Mutations in a minibinder against an Rrf2 family transcriptional regulator

Target, an Rrf2 family regulator from Planctomycetota (possibly one domain of the protein): MISQTGQYALRACVYLAQESGDAACSGARIAGRTGIPAKYLSKILGDLVHAGVLDATRGKGGGFRLRRSPTDIRLLEILSPFESSLRDDTACPFRHGECSSRSPCPGHDRWRIVKDGFRSFVQDMTLAAVATSSVPAKTAPQRKGKRT

Starting minibinder, 71 residues: DEKDRKAIKEFLAEMLKSIPFLMELMGPGGSSSASRKLKKFLRALYPELKRYNPDSREFRMFERIERRLDQ

Here is the predicted structure of the unmutated complex.
């Protein structure tokens, strides 16, 4: 439902909403504060820029920032690049995608209820609502400095 | 059909793995609209979980979560 990649993407956006304000934040700082492995984070941040969730700036003081206010960013926007189940064209997980509303398998209606309910939930939820009431920005154990 | 039942069980179990993450995100002070949507979603799940995964660790975790949402 929410993959590890999607969870990383959301944790990165929550950190940016909580900590950076308008200032851009380097990928290295985001990785160090969130505990997301740097190799996965680089691609995730690029995908979020492509999706219009983040802006990237080059040079000194550059990095990533939210493209809009957290009150204007829906969780669906953050998750859908990484979760095929949140797209309208997502194949049913039963019968290797041969199932449809016109030719349903026994599990089709249950899958649709679950998928549509979850999609509606993440569509109604804003990044601001999560960031103001969520867990601390750091989810990794506190450790001494960052390396690589 | 046993293959379809097995696939439904696996789908529901995978979905349950996301619920602790969602509850962590929402926190105790989450939006009342988001909480209502989550409750509606979980209520739709409960009959299916009870039918297909009644003995699972995931189902017992879900029952605890559902009780907390009703407080």
């Amino acid at each position: 439902m929410i993959s590890q990649t999607g969870q990383y993407a959301l944790r990165a956006c929550v950190y940016l909403a909580q900590e950076s304000g308008d200032a851009a934040c380097s990928g290295a700082r985001i990785a160090g504060r969130t505990g997301i492995p740097a190799k996965y984070l680089s691609k995730i941040l690029g995908d979020l820029v492509h999706a219009g969730v983040l802006d990237a700036t080059r040079g000194k003081g550059g990095g990533f920032r939210l493209r809009r206010s957290p009150t204007d960013i829906r969780l669906l926007e953050i998750l859908s690049p990484f979760e095929s189940s949140l797209r309208d064209d997502t194949a049913c997980p039963f019968r290797h995608g041969e199932c449809s509303s016109r030719s349903p398998c026994p599990g089709h209606d249950r899958w649709r209820i679950v998928k549509d309910g979850f999609r509606s939930f993440v569509q109604d939820m804003t990044l601001a609502a999560v960031a103001t009431s969520s867990v601390p920005a750091k989810t990794a154990p506190q450790r001494k400095g960052k390396r690589t | 059909d046993e293959k379809d039942r097995k696939a439904i069980k696996e789908f529901l179990a995978e979905m349950l793995k996301s619920i602790p993450f969602l509850m962590e995100l929402m926190g105790p002070g989450g939006s009342s609209s988001a909480s209502r949507k989550l409750k509606k979603f979980l209520r739709a799940l409960y009959p299916e979980l009870k039918r297909y995964n009644p003995d699972s660790r995931e189902f017992r975790m879900f029952e605890r979560i559902e009780r907390r949402l009703d407080q």

The site lay on the target's N-terminal residues and first helix, a loop from Pro93 to His96, and a largely helical stretch from Gly107 to Val135. It offered a mix of hydrophobic and charged side chains. All structures and binding changes here came from a computational model, and none was observed in an experiment. Each variant was made from the best binder so far, called the parent, and compared with it.

Variant 1. E24F was predicted to be harmful. It exchanged an acid in the binder's first helix for an aromatic ring. Neither the starting design nor the variant could be placed reliably on the target, so no contacts explained the loss. The starting design remained the parent.

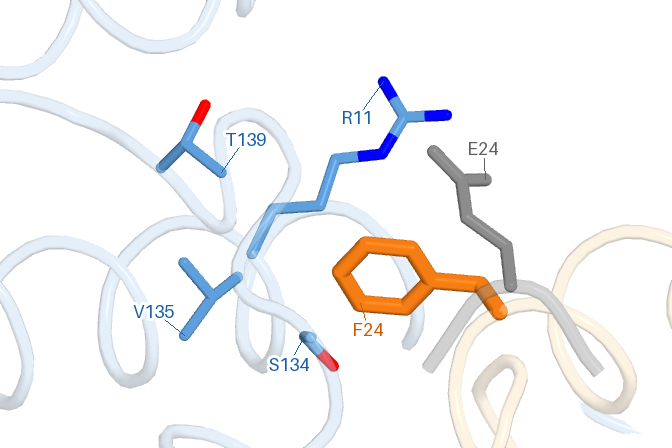
E24F near target Arg11, Ser134 and Val135, with the old side chain in gray, the new one in orange and target residues in blue. These views use one predicted model apiece and draw its polar contacts as dashes; some don't hold up in repeat predictions, and the text doesn't count them.

Variant 2. With D4Q, predicted binding was about the same. Removing a negative charge near the start of the first helix left the binder's position as uncertain as before. The mutation was not kept.

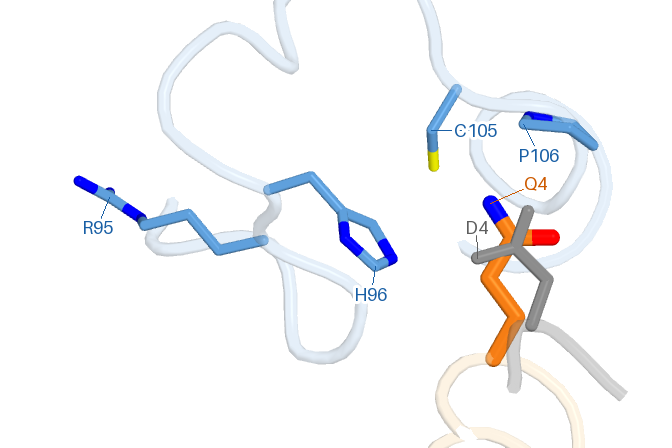
D4Q with target Arg95, His96, Cys105 and Pro106.

Variant 3. F11I was computed to be roughly neutral. A branched aliphatic side chain replaced a ring in the first helix, again without a dependable binding geometry, so the result said little about what this position needed. The parent kept Phe11.

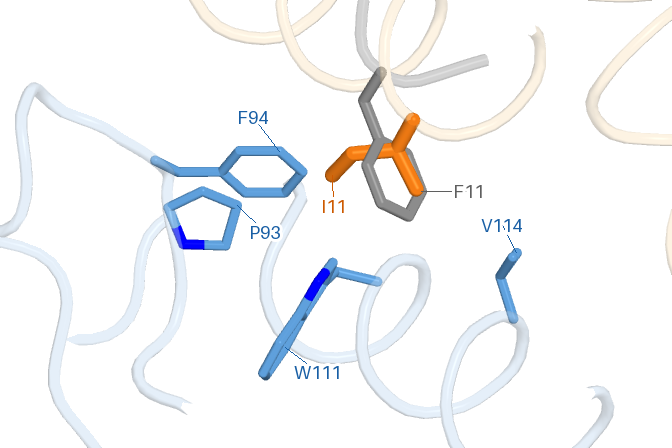
F11I with target Pro93, Phe94, Trp111 and Val114.

Variant 4. G27P made the modelled interaction stronger. The binder now settled into a defined position, with Pro27, in the loop between its first two helices, just grazing the target's Ser133. So light a touch seemed too little to explain the gain. Proline restricts the backbone far more than glycine does, and may have held the loop in a shape suited to the site. This variant became the parent.

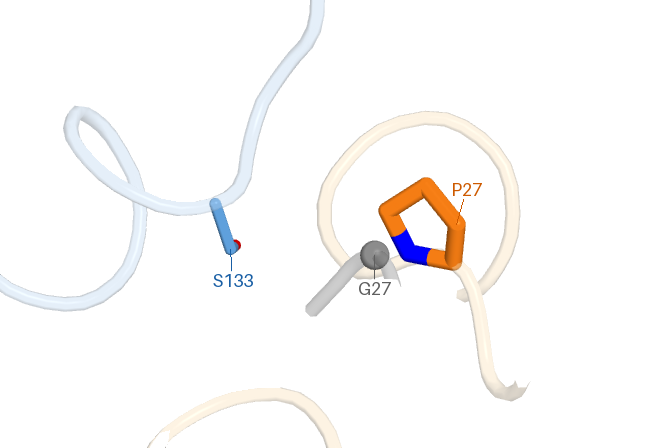
G27P beside target Ser133.

Variant 5. M26K was predicted to bind worse. In the parent, Met26 of the binder's loop lay against the target's Phe121, Met125 and Val130, and with lysine the model no longer found a reliable placement. Putting a charge on that hydrophobic patch was the likely cost. Met26 stayed.

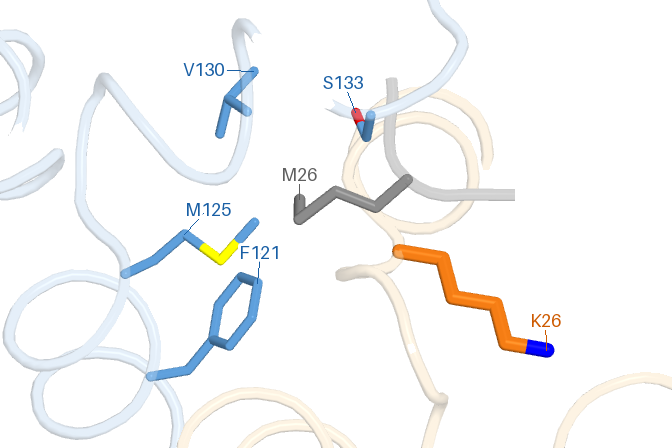
M26K with target Phe121, Met125, Val130 and Ser133.

Variant 6. Together, S18T, F21V and L22I were computed to be unfavorable. All three original residues, in the binder's first helix, had touched the target's Ile2. Ser18 had also hydrogen bonded to its backbone, and Phe21 had reached the target's Gln7, Leu10 and Arg11. The variant had no clear binding geometry. Losing the ring or adding several β-branched residues to a helix could have hurt, but the mutations were not separated. The set was dropped.

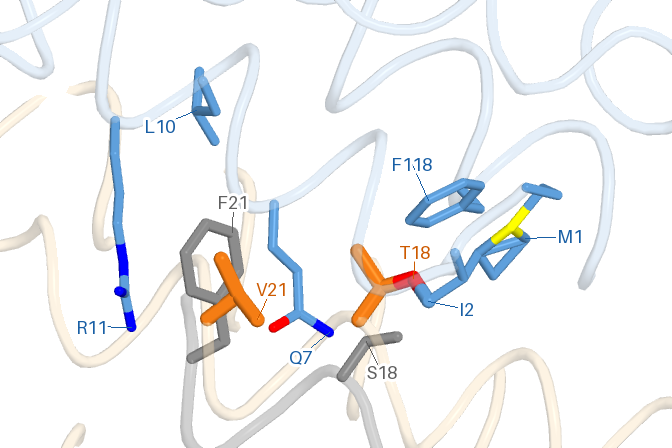
F21V and S18T with target Met1, Ile2, Gln7, Leu10, Arg11 and Phe118.

Variant 7. Predicted binding was stronger with R51Y. Arg51, in the binder's second helix, had sat close to the like charge of the target's Arg110. Tyr51 rested against that arginine instead, and the binder's Glu48 gained contact with the target's Ile113. Trading charge repulsion for an aromatic surface, a good partner for arginine, plausibly accounted for the gain. Tyr51 was carried forward.

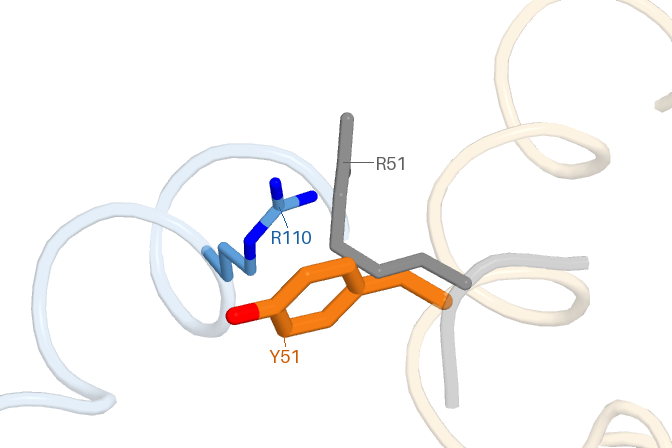
R51Y beside target Arg110.

Variant 8. The combination of A7I, L22I and K37V was predicted to bind far better. Binder Ala7 had made no lasting contact, whereas Ile7 reached the target's Pro93 and Phe94. Binder residue 22 moved from the target's Ile2 to Val130. In the second helix, Val37 gave up the lysine's hydrogen bond to the backbone of target Asp124, but lay against that residue and Phe121 as well as Met125. The whole binder shifted, bringing its Phe11, Met15 and Pro27 onto the target's Pro93, Phe118 and Ala131, respectively. Binder Ser18 lost its hydrogen bond to Ile2, Glu24 its salt bridge with Arg11, and Met26 its contact with Phe121. Better hydrophobic coverage appeared to outweigh these losses, though no single mutation could be credited. All three entered the parent, including L22I, which had also been part of variant 6.

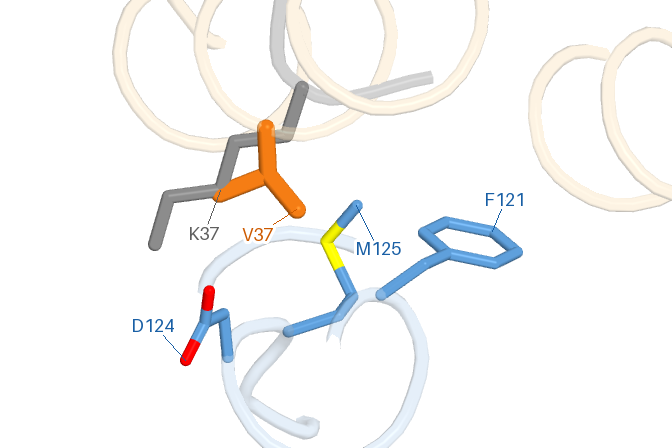
K37V with target Phe121, Asp124 and Met125.

Variant 9. With M15A, L38F and Y52F, the modelled interaction became much weaker. In the parent, binder Met15 had touched the target's Met1, Val114 and Phe118. Leu38 had rested on the target's Phe121 and Met125, and Tyr52 had leaned on and hydrogen bonded to its Arg110. The variant, which shortened the first side chain, enlarged the second and removed the hydroxyl from the third, could not be placed with confidence. This result alone did not show which change mattered, and none was kept.

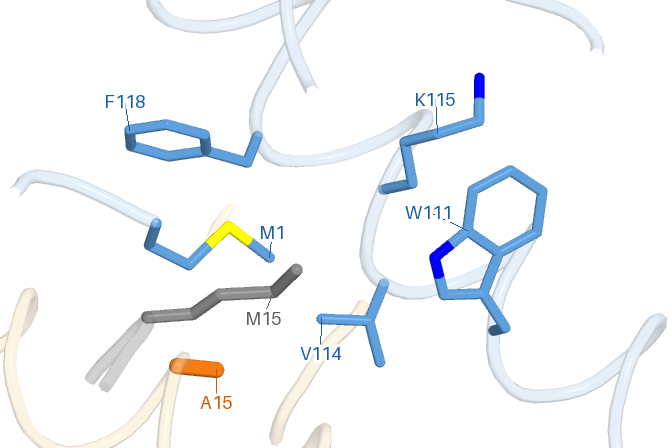
M15A with target Met1, Trp111, Val114, Lys115 and Phe118.

Variant 10. M15A alone was predicted to be very harmful, and the binder again lost its defined position. Methionine in the first helix had spanned the target's Met1, Val114 and Phe118, and alanine's methyl group probably left that hydrophobic space unfilled. This mutation could by itself have accounted for variant 9. The parent was unchanged.

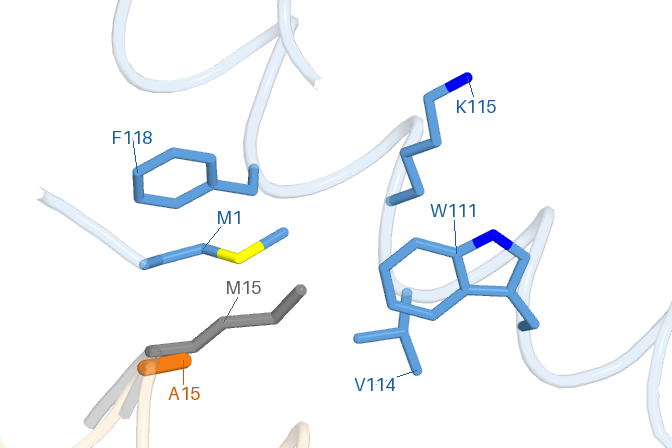
M15A, overlaid on the parent's pose, with target Met1, Trp111, Val114, Lys115 and Phe118.

Variant 11. S31F was computed to be strongly unfavorable. Ser31 in the binder's loop had hydrogen bonded to the backbone of the target's Ala129, and no reliable complex emerged with phenylalanine. The ring has no hydroxyl for such a bond and may also have been too bulky so near the target's main chain. Ser31 was retained.

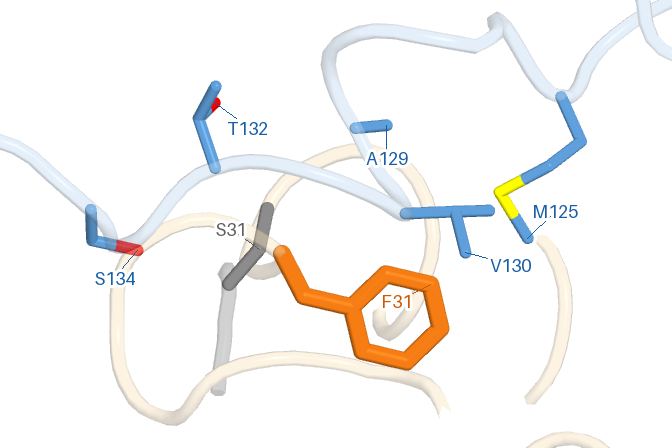
S31F, overlaid on the parent's pose, with target Met125, Ala129, Val130, Thr132 and Ser134.

Variant 12. D4N, F21Y and K40Q together left predicted binding much weaker. Binder Asp4 had touched the target's Phe94, Phe21 had lain against its Ile2, Gln7 and Leu10, and Lys40 had formed a salt bridge with its Asp124. The variant's placement was uncertain. Losing the ion pair or adding a hydroxyl to a partly hydrophobic contact could have been costly, but neither was tested alone. The set was discarded.

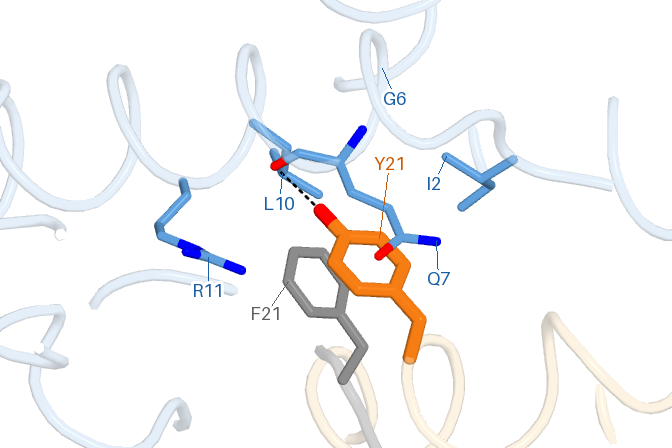
F21Y with target Ile2, Gly6, Gln7, Leu10 and Arg11.

Variant 13. A variant carrying K3R, I8M and I19A, all in the first helix, was predicted to bind far worse. Arg3 reached the target's His96, where the lysine had made no steady contact. Met8 kept the isoleucine's contact with target Phe94 and extended to Arg110 and Trp111. Residue 19 had no lasting contact with the target in either form. The binder shifted, with Phe11 and Leu45 meeting the target's Val114 and Ser18 regaining its hydrogen bond to Ile2. Meanwhile, binder Phe11, Ile22 and Pro27 came off Pro93, Val130 and Ala131, respectively. These mixed changes did not readily explain so large a loss. The parent stood.

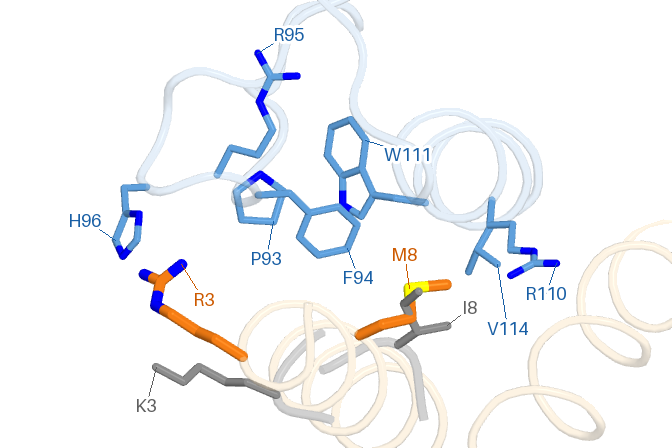
I8M and K3R with target Pro93, Phe94, Arg95, His96, Arg110, Trp111 and Val114.

Variant 14. Combining M15A, M26F and Y52F was computed to be highly unfavorable. The parent's Met15 had contacted the target's Met1, Val114 and Phe118, its Met26 had touched Val130, and its Tyr52 had hydrogen bonded to Arg110. No trustworthy geometry remained. Since M15A had done this alone, the effects of the two new phenylalanines stayed unknown. Nothing was carried forward.

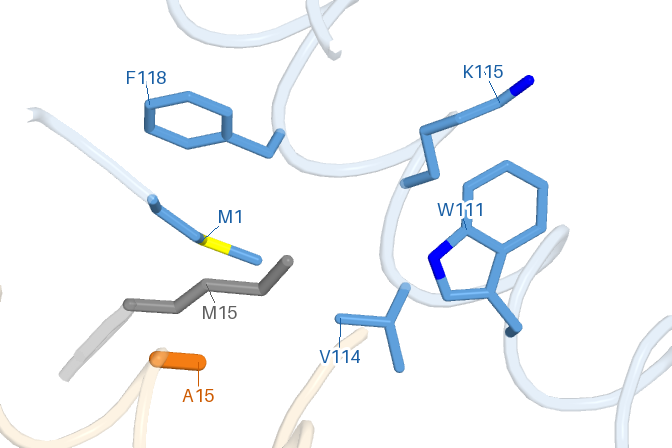
M15A with target Met1, Trp111, Val114, Lys115 and Phe118.

Variant 15. L38F by itself made the modelled interaction much weaker. Leu38 in the second helix had fitted against the target's Phe121 and Met125, and with phenylalanine the binder's position became uncertain. Both residues are hydrophobic, so the larger, rigid ring was probably a problem of fit. Variant 9 had therefore held at least two separately damaging mutations. Leu38 stayed.

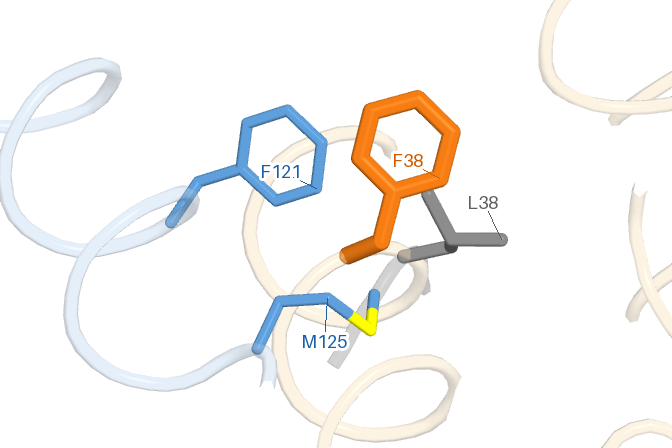
L38F, overlaid on the parent's pose, with target Phe121 and Met125.

Variant 16. K3R, I8M and S18A were jointly predicted to be helpful. Arg3 again reached the target's His96, and Met8 spread from its Phe94 to Arg110, Trp111 and Val114. Ala18 touched the target's Ile2, as the serine had. Binder Asp4 gained a hydrogen bond to the backbone of target Arg95, and Phe11 left Pro93 for Val114 and Lys115, while binder Ser32 lost a backbone hydrogen bond to target Ser134. This variant differed from variant 13 only in having Ala18 and keeping Ile19. Ile19 may have supported the binder's own fold, or alanine at 18 may have stabilized the helix, and the comparison could not separate the two. All three mutations were kept.

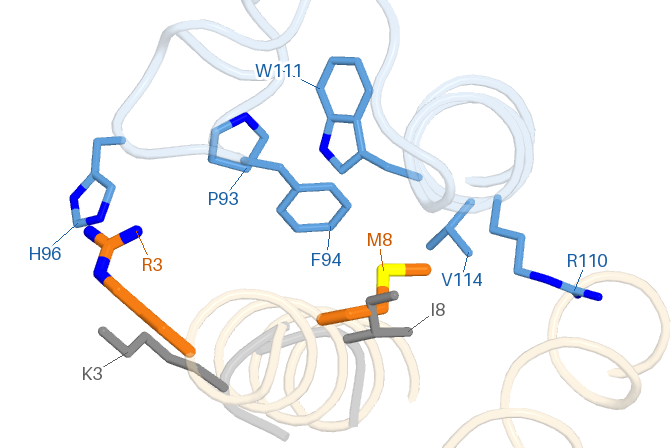
I8M and K3R with target Pro93, Phe94, His96, Arg110, Trp111 and Val114.

Variant 16 was the best design overall, with a confidently modelled interface and far stronger predicted binding than the start. It carried K3R, A7I, I8M, S18A, L22I, G27P, K37V and R51Y.

Final sequence: DERDRKIMKEFLAEMLKAIPFIMELMPPGGSSSASRVLKKFLRALYPELKYYNPDSREFRMFERIERRLDQ

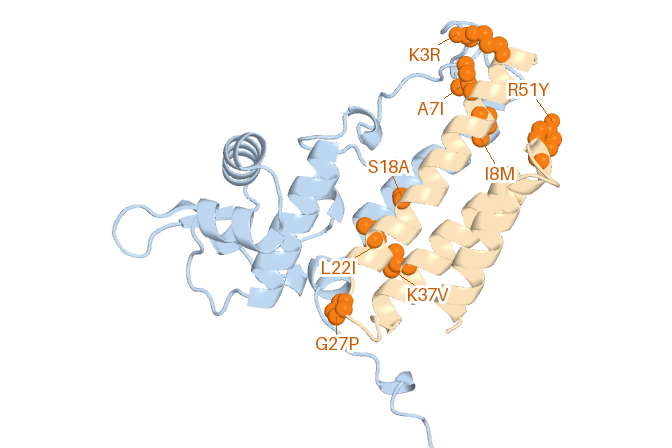
The final complex, with the target in pale blue, the binder in pale orange and side chains that differ from the start as orange spheres.

The predictions favored a binder that covered the target's hydrophobic surface with two helices and the loop between them. In the first helix, Ile7 and Met8 covered the target's Pro93 and Phe94, Phe11 lay on Trp111 and Val114, and Phe21 on Ile2 and Leu10. Binder position 15 needed a long hydrophobic side chain, such as methionine, to reach the target's Met1, Val114 and Phe118. In the second helix, aliphatic Val37 and Leu38 suited the target's Phe121 and Met125, with Phe41 alongside on Phe118 and Phe121. In the loop, the predictions favored proline at 27, hydrophobic methionine at 26 against target Val130, and a small hydrogen-bonding serine at 31 by the backbone of target Ala129.

Among the charged residues, the target's Arg110 was better met by tyrosine than by arginine at binder position 51. Binder Glu48 and Lys40 formed salt bridges with target Arg110 and Asp124, though neither was tested alone. The predictions argued against alanine at binder position 15, phenylalanine at 24, 31 or 38, and lysine at 26, and less certainly against shortening Ile19.